# A minibinder against a DUF6916 domain

A tryptophan lies across the binding site of the target, a DUF6916 domain-containing protein from Pseudomonadota, with a phenylalanine beside it on the same strand. The design is a helical minibinder of 74 residues. All structures and binding outcomes here are computed predictions, not laboratory measurements.

Target sequence: MSLTLTQARAALDSGFVLDLTPPLTLWLREVNPVTGPGEAFSMIFHAPAEPALSQQTYRLRHETLGEQWLFLVPLSEGGEGAVYEALFNN

Starting design: MRRSRFESEEEREFYGKINSAIQRVAEESKETGKVDLELAEKLIRELVEEYGFSEEDVRRDIAGFIEALEEALR

Co-folded model of the target and the binder:
């Protein structure tokens, strides 16, 4: 079952862990509803600048949501650190 | 470095549909313990034929996911 807008909002300011060596935590900082039919929204994650993640699907683990496979797109803005977006079009 | 996000309706729709397809395949594959390649191919065809996305782009993004999912299920 796809992640819902309600679940995403409940996870604001929480960590999604990518099982690298060492593990990398992506912090969910924004959940933005998107205008359009159906339930569309974006999740904006902040992480350290290194390691830099490429645009692809990652397996993330969350303390209450469990395992989440998300297609992450790196954004070029955000000042310091790295910023990633996952778009949902359920 | 990429500079994209909500710059076009088509781009937004593409990434969202890709993510939704990935989540469905992952969920079904976990239930069976093996990658559901039939569902993946069905969803690829839907994205290309019904939504008009580039087959090359869709398959590139899904292939990476399939590889990672196969590793996770080993």
């Amino acid at each position: 079952m796809s992640l819902t807008l309600t679940q995403a909002r409940a996870a604001l300011d929480s960590g999604f862990v990518l099982d690298l060596t060492p593990p990398l935590t992506l912090w969910l900082r924004e959940v933005n509803p998107v205008t359009g039919p159906g339930e569309a929204f974006s999740m904006i994650f902040h992480a350290p600048a290194e390691p830099a993640l490429s645009q692809q699907t990652y397996r993330l683990r969350h303390e209450t949501l469990g395992e989440q496979w998300l297609f992450l797109v790196p954004l070029s803005e955000g000042g310091e650190g790295a910023v990633y977006e996952a778009l949902f079009n359920n | 470095m990429r500079r994209s996000r909500f710059e076009s309706e088509e781009e937004r729709e593409f990434y969202g549909k890709i993510n939704s397809a990935i989540q469905r395949v992952a969920e079904e594959s976990k239930e069976t313990g093996k990658v559901d390649l039939e569902l993946a191919e069905k969803l690829i065809r839907e994205l290309v034929e019904e939504y008009g996305f580039s087959e090359e782009d869709v398959r590139r993004d899904i292939a990476g996911f399939i590889e990672a999912l196969e590793e996770a299920l080993r």

Binder helices 1 and 3 cover the target's W69, F71 and T57, while the binder's N-terminal loop reaches target L75. Each candidate makes one or more replacements in the parent, the best design up to that point. Replacements always refer to the binder.

## The N-terminal loop and the aromatic patch

R3Y+F6I+F65N is expected to be a much weaker binder than the starting design, which remains the parent. Binder loop residues R3 and F6 only graze target S76 and E85, respectively, whereas F65 in helix 3 rests against target T57 and W69. The candidate cannot be placed reliably on the target. Losing the ring of F65 is a plausible cause, but the replacements are not tested separately.

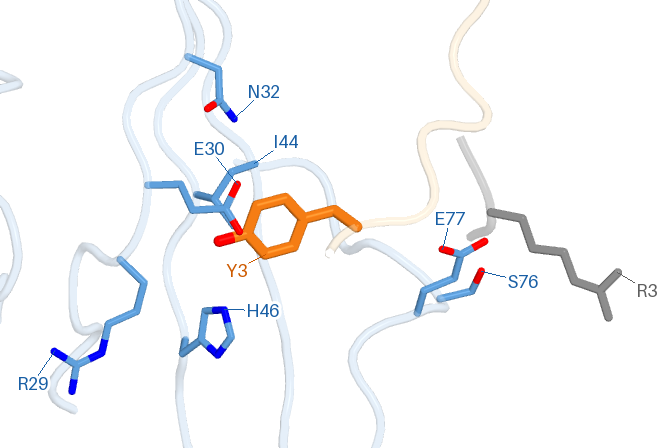
R3Y, with the candidate laid onto the parent's pose, showing the old side chain in gray, the new in orange and target residues including E30, S76 and E77 in blue. The close-ups each come from a single predicted structure, whose polar contacts are dashed; the discussion ignores those that don't recur across predictions.

R12I leaves expected binding about the same and is not kept. In helix 1, the arginine lies against target L87, while the isoleucine meets target V34 instead. One nonpolar contact may simply substitute for another.

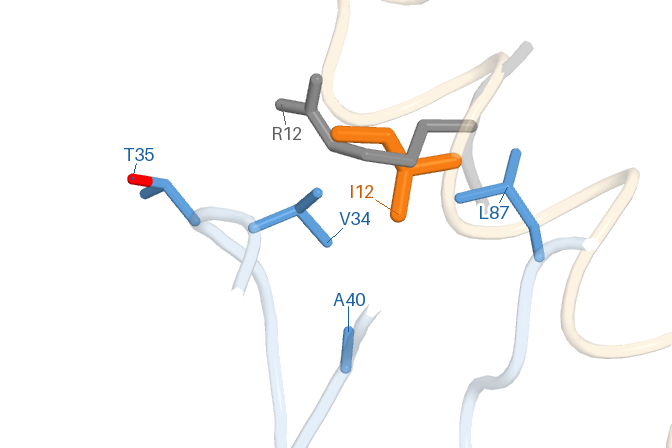
R12I near target V34, T35, A40 and L87.

With I22M, the design is expected to be a weaker binder, so isoleucine stays. I22 in helix 1 sits against target T57 and F71, but methionine finds no lasting contact. Binder Y15 also loses target V73, and binder I18 loses target F71. The longer, more flexible side chain probably fits this spot poorly and unsettles its neighbours.

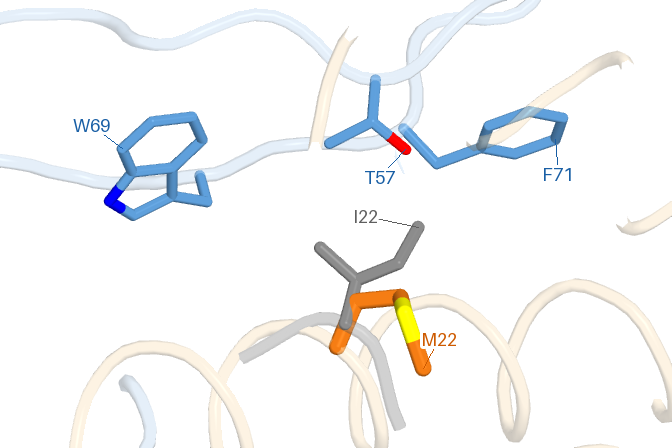
I22M beside target T57, W69 and F71.

## Along helix 1

F14Y is expected to make a much stronger binder, and this candidate becomes the parent. Neither ring holds a steady contact with the target, so the added hydroxyl has no evident partner there. Elsewhere, binder R3 gains a salt bridge to target E30. The effect may be indirect, and the contacts do not explain its size.

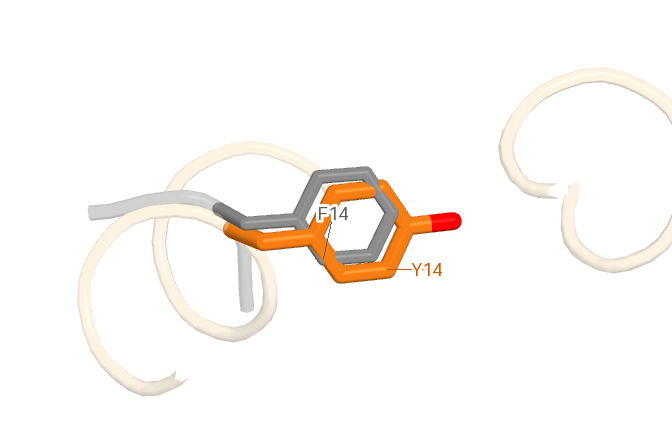
F14Y, with no target residue close enough to be drawn.

Expected binding is essentially unchanged by E13L, and the parent stands. Glutamate and leucine both just brush target N89, which suggests that charge matters little at this peripheral position.

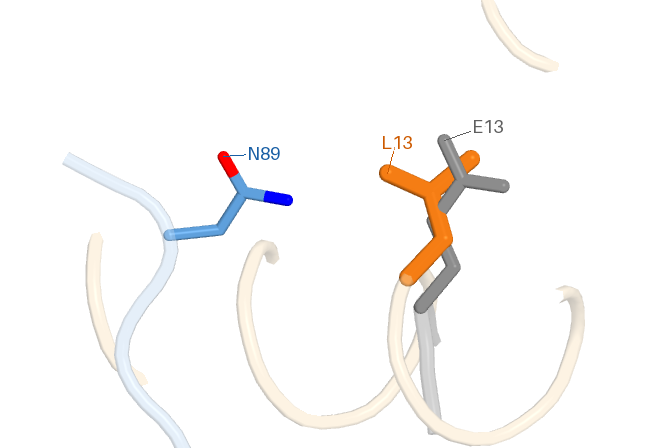
E13L next to target N89.

S4D+I22L+K30N is expected to be a weaker binder and is dropped. Leucine at 22 keeps target T57 and F71 and adds W69. Aspartate at loop position 4 gives up serine's faint contacts with target I44, L75 and E77, while position 30 still skims target E67. Binder R5 gains a salt bridge to target E77, but the bridges from binder R3 and R12 to target E30 and E85 disappear. No single replacement can be blamed, though wider contact at 22 does not rescue the combination.

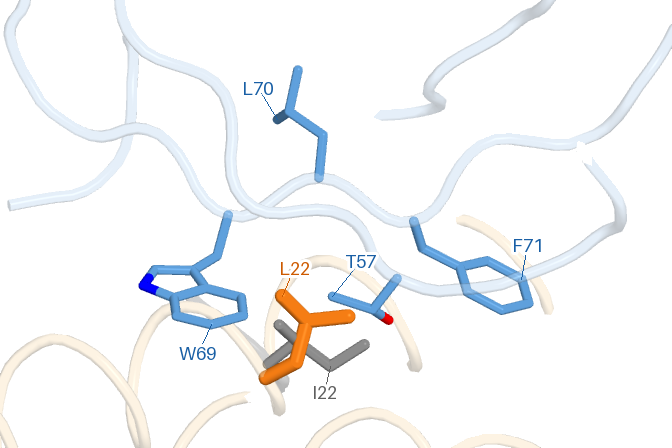
I22L among target T57, W69, L70 and F71.

The K30R candidate is expected to bind about as well as the parent, so lysine stays. Arginine turns a glancing contact with target E67 into a salt bridge, and binder Q23 gains a hydrogen bond to target S2. A charge pair at the rim may earn little because water competes for both partners.

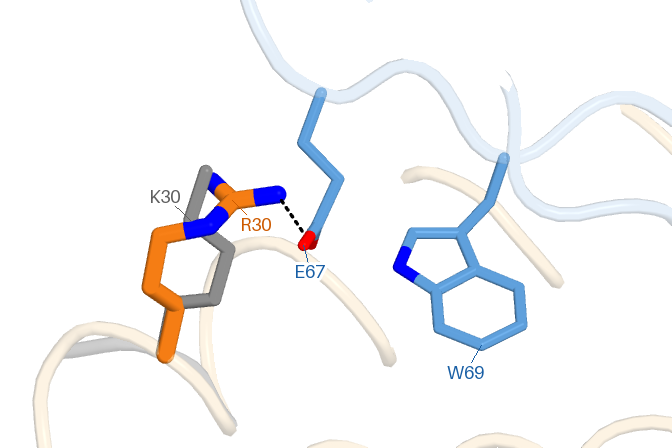
K30R with target E67 and W69.

## Where helices 1 and 3 meet the strands

For Y15F+S20D+L69H, expected binding stays level, and none of the replacements is carried forward. In helix 1, phenylalanine at 15 retains target Q55, V73 and L87 but loses F71. Aspartate at 20 preserves serine's hydrogen bond to the backbone of target N89. In helix 3, histidine leans on target W69 as leucine does. Largely conserved contacts fit the outcome, although opposing effects could also cancel.

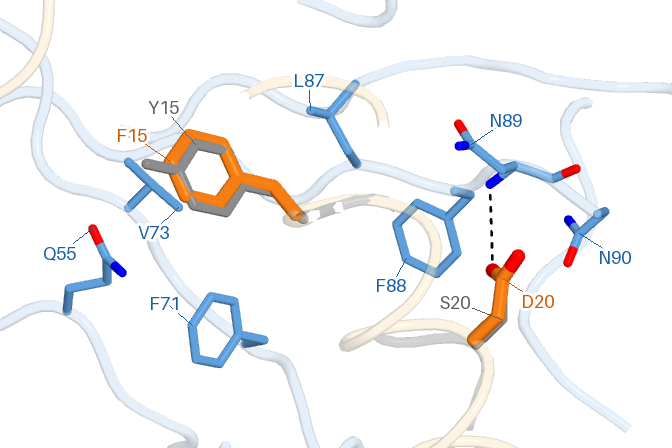
Y15F+S20D near target Q55, F71, V73, L87 and N89.

A weaker binder is expected from A72G, which is set aside. The alanine methyl in helix 3 nestles against target R59 and W69, whereas glycine keeps only a faint touch on R59. The salt bridges of binder R3 and R12 are lost too, although binder R5 takes over target E30. Glycine probably costs both local packing and helix stability.

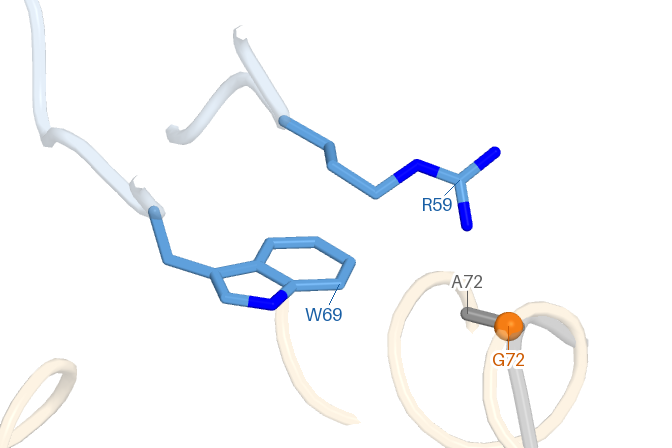
A72G beside target R59 and W69.

D61L is expected to give a much weaker binder, and the parent keeps its aspartate. Both side chains reach from helix 3 to target F71, a seemingly good partner for leucine. However, binder Y15 loses target Q55 and V73, binder R3 loses its bridge to target E30, and binder F6 settles onto target V73 and L87. The bulkier, uncharged residue appears to disturb the wider interface.

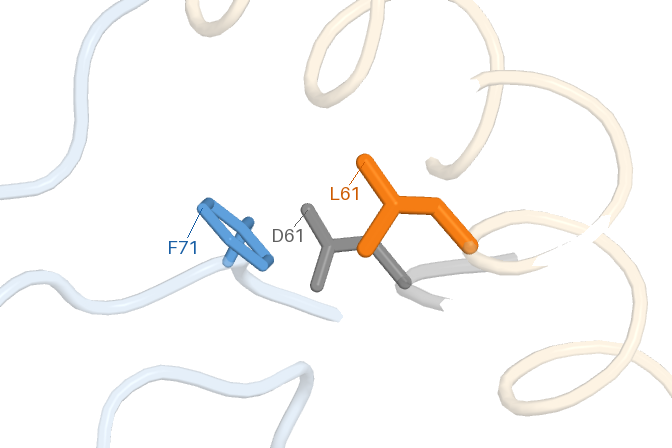
D61L against target F71.

The candidate E7W+R12M+Q23T is expected to be a much weaker binder and goes no further. Loop position 7 trades light contact with target V73 and L75 for a tryptophan against target E85. Methionine at 12 touches target V34 and L87 but cannot keep the salt bridge that arginine makes to E85 in this parent. Position 23 in helix 1 moves from target F88 to S2, and binder R3 loses target E30. Lost charge pairing may contribute, but the individual effects cannot be separated.

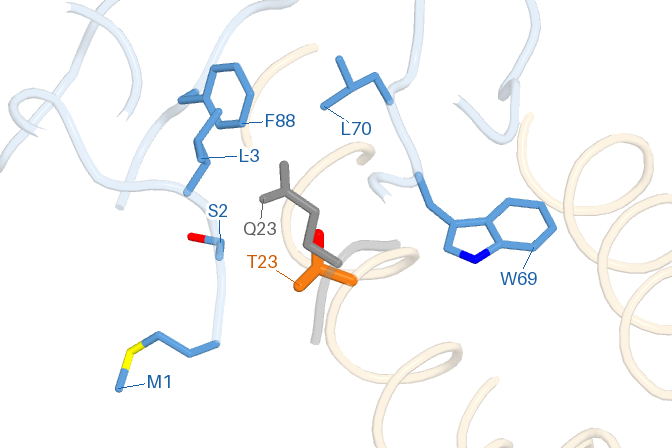
Q23T near target M1, S2, W69 and F88.

I22V is expected to produce a stronger binder and joins F14Y in the parent. Valine keeps target T57 and lets go of F71, while neighbouring binder Q23 gains hydrogen bonds to target S2 and the backbone of W69. This comes despite binder R12 losing its bridge to target E85 and binder Y15 losing target Q55. Valine is β-branched like isoleucine but smaller, so it may let the helix settle better against the strand.

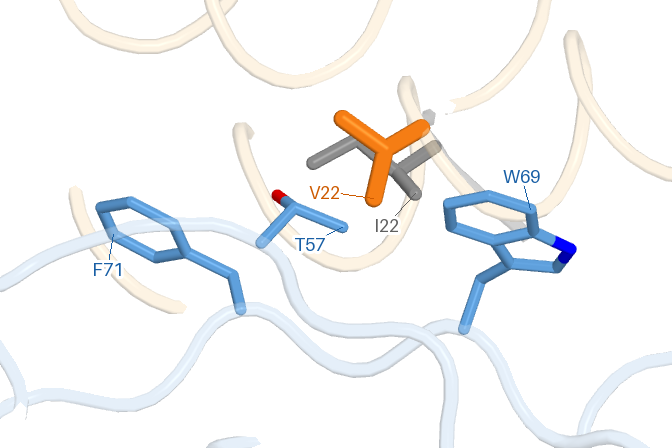
I22V facing target T57, W69 and F71.

## The rim of the interface

S20Q makes no appreciable difference to expected binding and is not retained. In this parent, the helix 1 serine has no stable target contact, and the longer glutamine only just reaches target N89. Neither seems to contribute much.

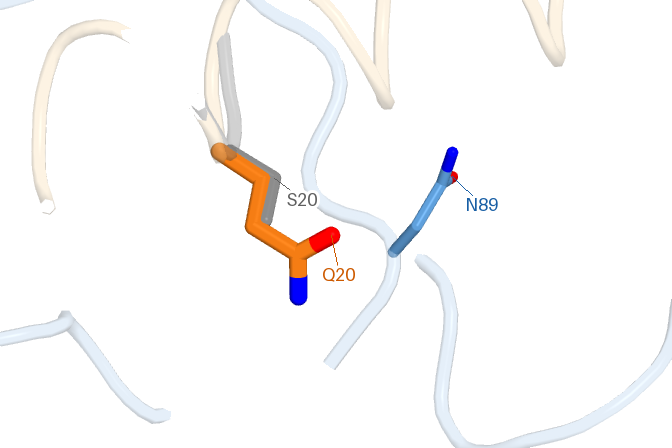
S20Q beside target N89.

With R5W, an equally strong binder is expected, and arginine stays. Both side chains lie against target L75 from the N-terminal loop, so the large indole appears to add little to what arginine's aliphatic stem supplies.

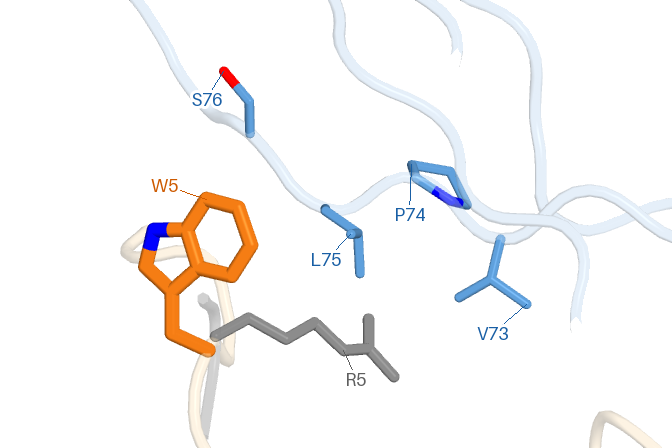
R5W alongside target V73, P74, L75 and S76.

M1G is expected to bind much like the parent, which is kept. Neither methionine nor glycine engages the target steadily from the tip of the binder's loop, consistent with a position outside the interface.

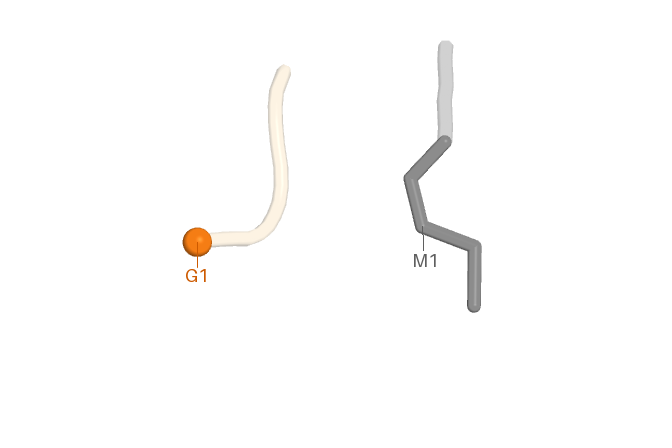
M1G, with the parent laid onto the candidate's pose and no target residue close enough to be drawn.

## Around target Q55 and F71

After D61S, the design is expected to be a weaker binder, so the replacement is discarded. In the current parent, D61 touches target F71 and hydrogen-bonds to target Q55. Serine keeps only the F71 contact. Since both a small polar residue and the nonpolar leucine fare worse, this position seems to favor the reach or charge of aspartate.

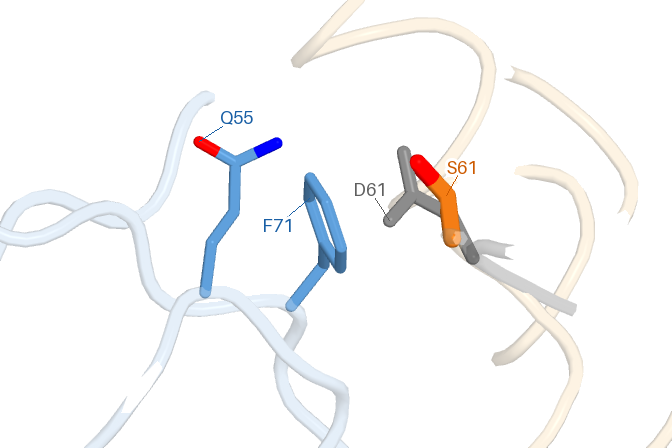
D61S with target Q55 and F71.

Y15A+R24E+E67R is expected to be a stronger binder and becomes the parent. Alanine at 15 still touches target F71 but gives up the tyrosine's contacts with V73 and L87. Binder positions 24 in helix 1 and 67 in helix 3 have no steady target contact before or after their charge reversals.

Elsewhere, binder R2 gains a hydrogen bond to the backbone of target L75, binder R12 regains target E85, and binder V22 reaches target W69. A like-charge encounter between binder E7 and target E85 disappears, as do the links from binder Q23 to target S2 and from binder K30 to target E67. Removing the large ring may make room for the loop, but no candidate isolates that replacement.

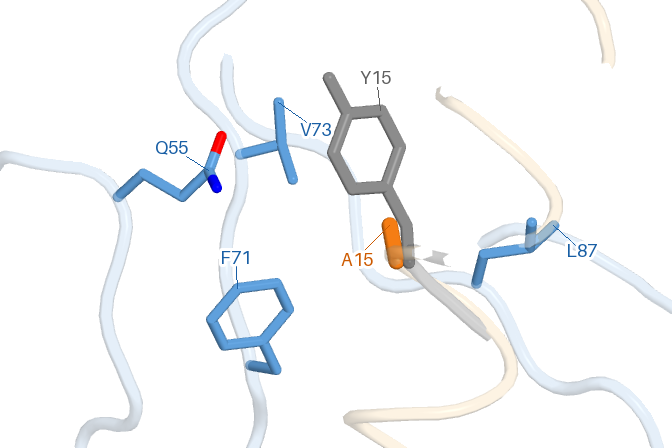
Y15A near target Q55, F71, V73 and L87.

A much weaker binder is expected from N19R, and the parent is retained. The helix 1 asparagine rests on target F71 and hydrogen-bonds to the backbone of F71 and L87. Arginine instead bonds to target S2 and N90 and lies against F88. The binder shifts, and its R2 loses target L75 and S76. A short amide can both donate and accept backbone hydrogen bonds, an arrangement that the long, charged arginine probably cannot reproduce.

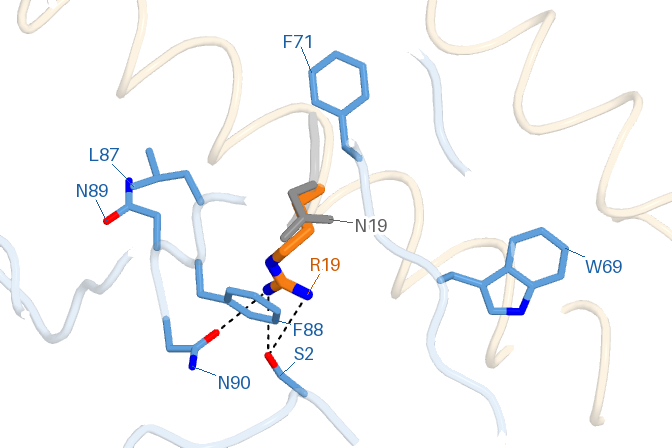
N19R among target S2, F71, L87, F88 and N90.

## The whole interface

The best design carries F14Y+Y15A+I22V+R24E+E67R. It is expected to be a much stronger binder than the starting design, and its interface is predicted with confidence.

Final design: MRRSRFESEEEREYAGKINSAVQEVAEESKETGKVDLELAEKLIRELVEEYGFSEEDVRRDIAGFIRALEEALR

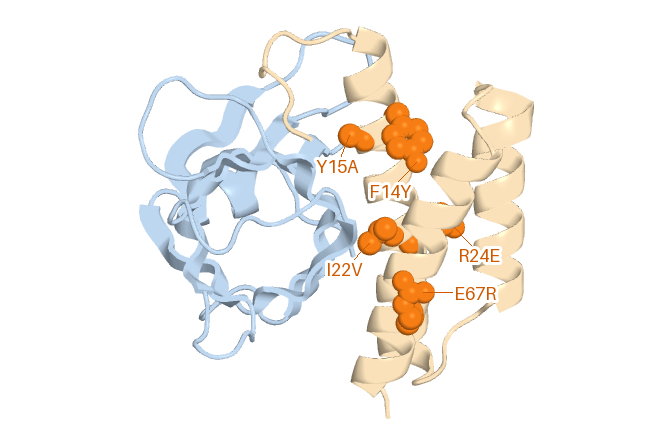
The final complex, with the target in pale blue, the binder in pale orange and side chains that differ from the start as orange spheres.

The predictions favor close nonpolar cover over the target's aromatic patch. Binder V22, A26, F65, A68, L69 and A72 surround target W69, while binder A15, I18, N19 and D61 meet target F71. Polar groups hold helix 1 along the target backbone: binder N19 bonds to target F71 and L87, binder Q23 to target W69, and binder E27 to target M1 and S2. At the rim, binder R2 and R3 bond to the target backbone from P74 to S76, binder R5 pairs with target E30 and E77, and binder R12 with target E85.

On the binder, the favored side chains are a short amide at 19, a compact β-branched residue at 22, aspartate at 61 and alanine at 72. Tyrosine is favored at 14 despite its lack of steady target contact, and position 15 needs no ring, at least alongside R24E+E67R. Keeping F65 is prudent, although its loss is tested only in combination. The predictions argue against arginine at 19, methionine at 22, leucine or serine at 61, and glycine at 72.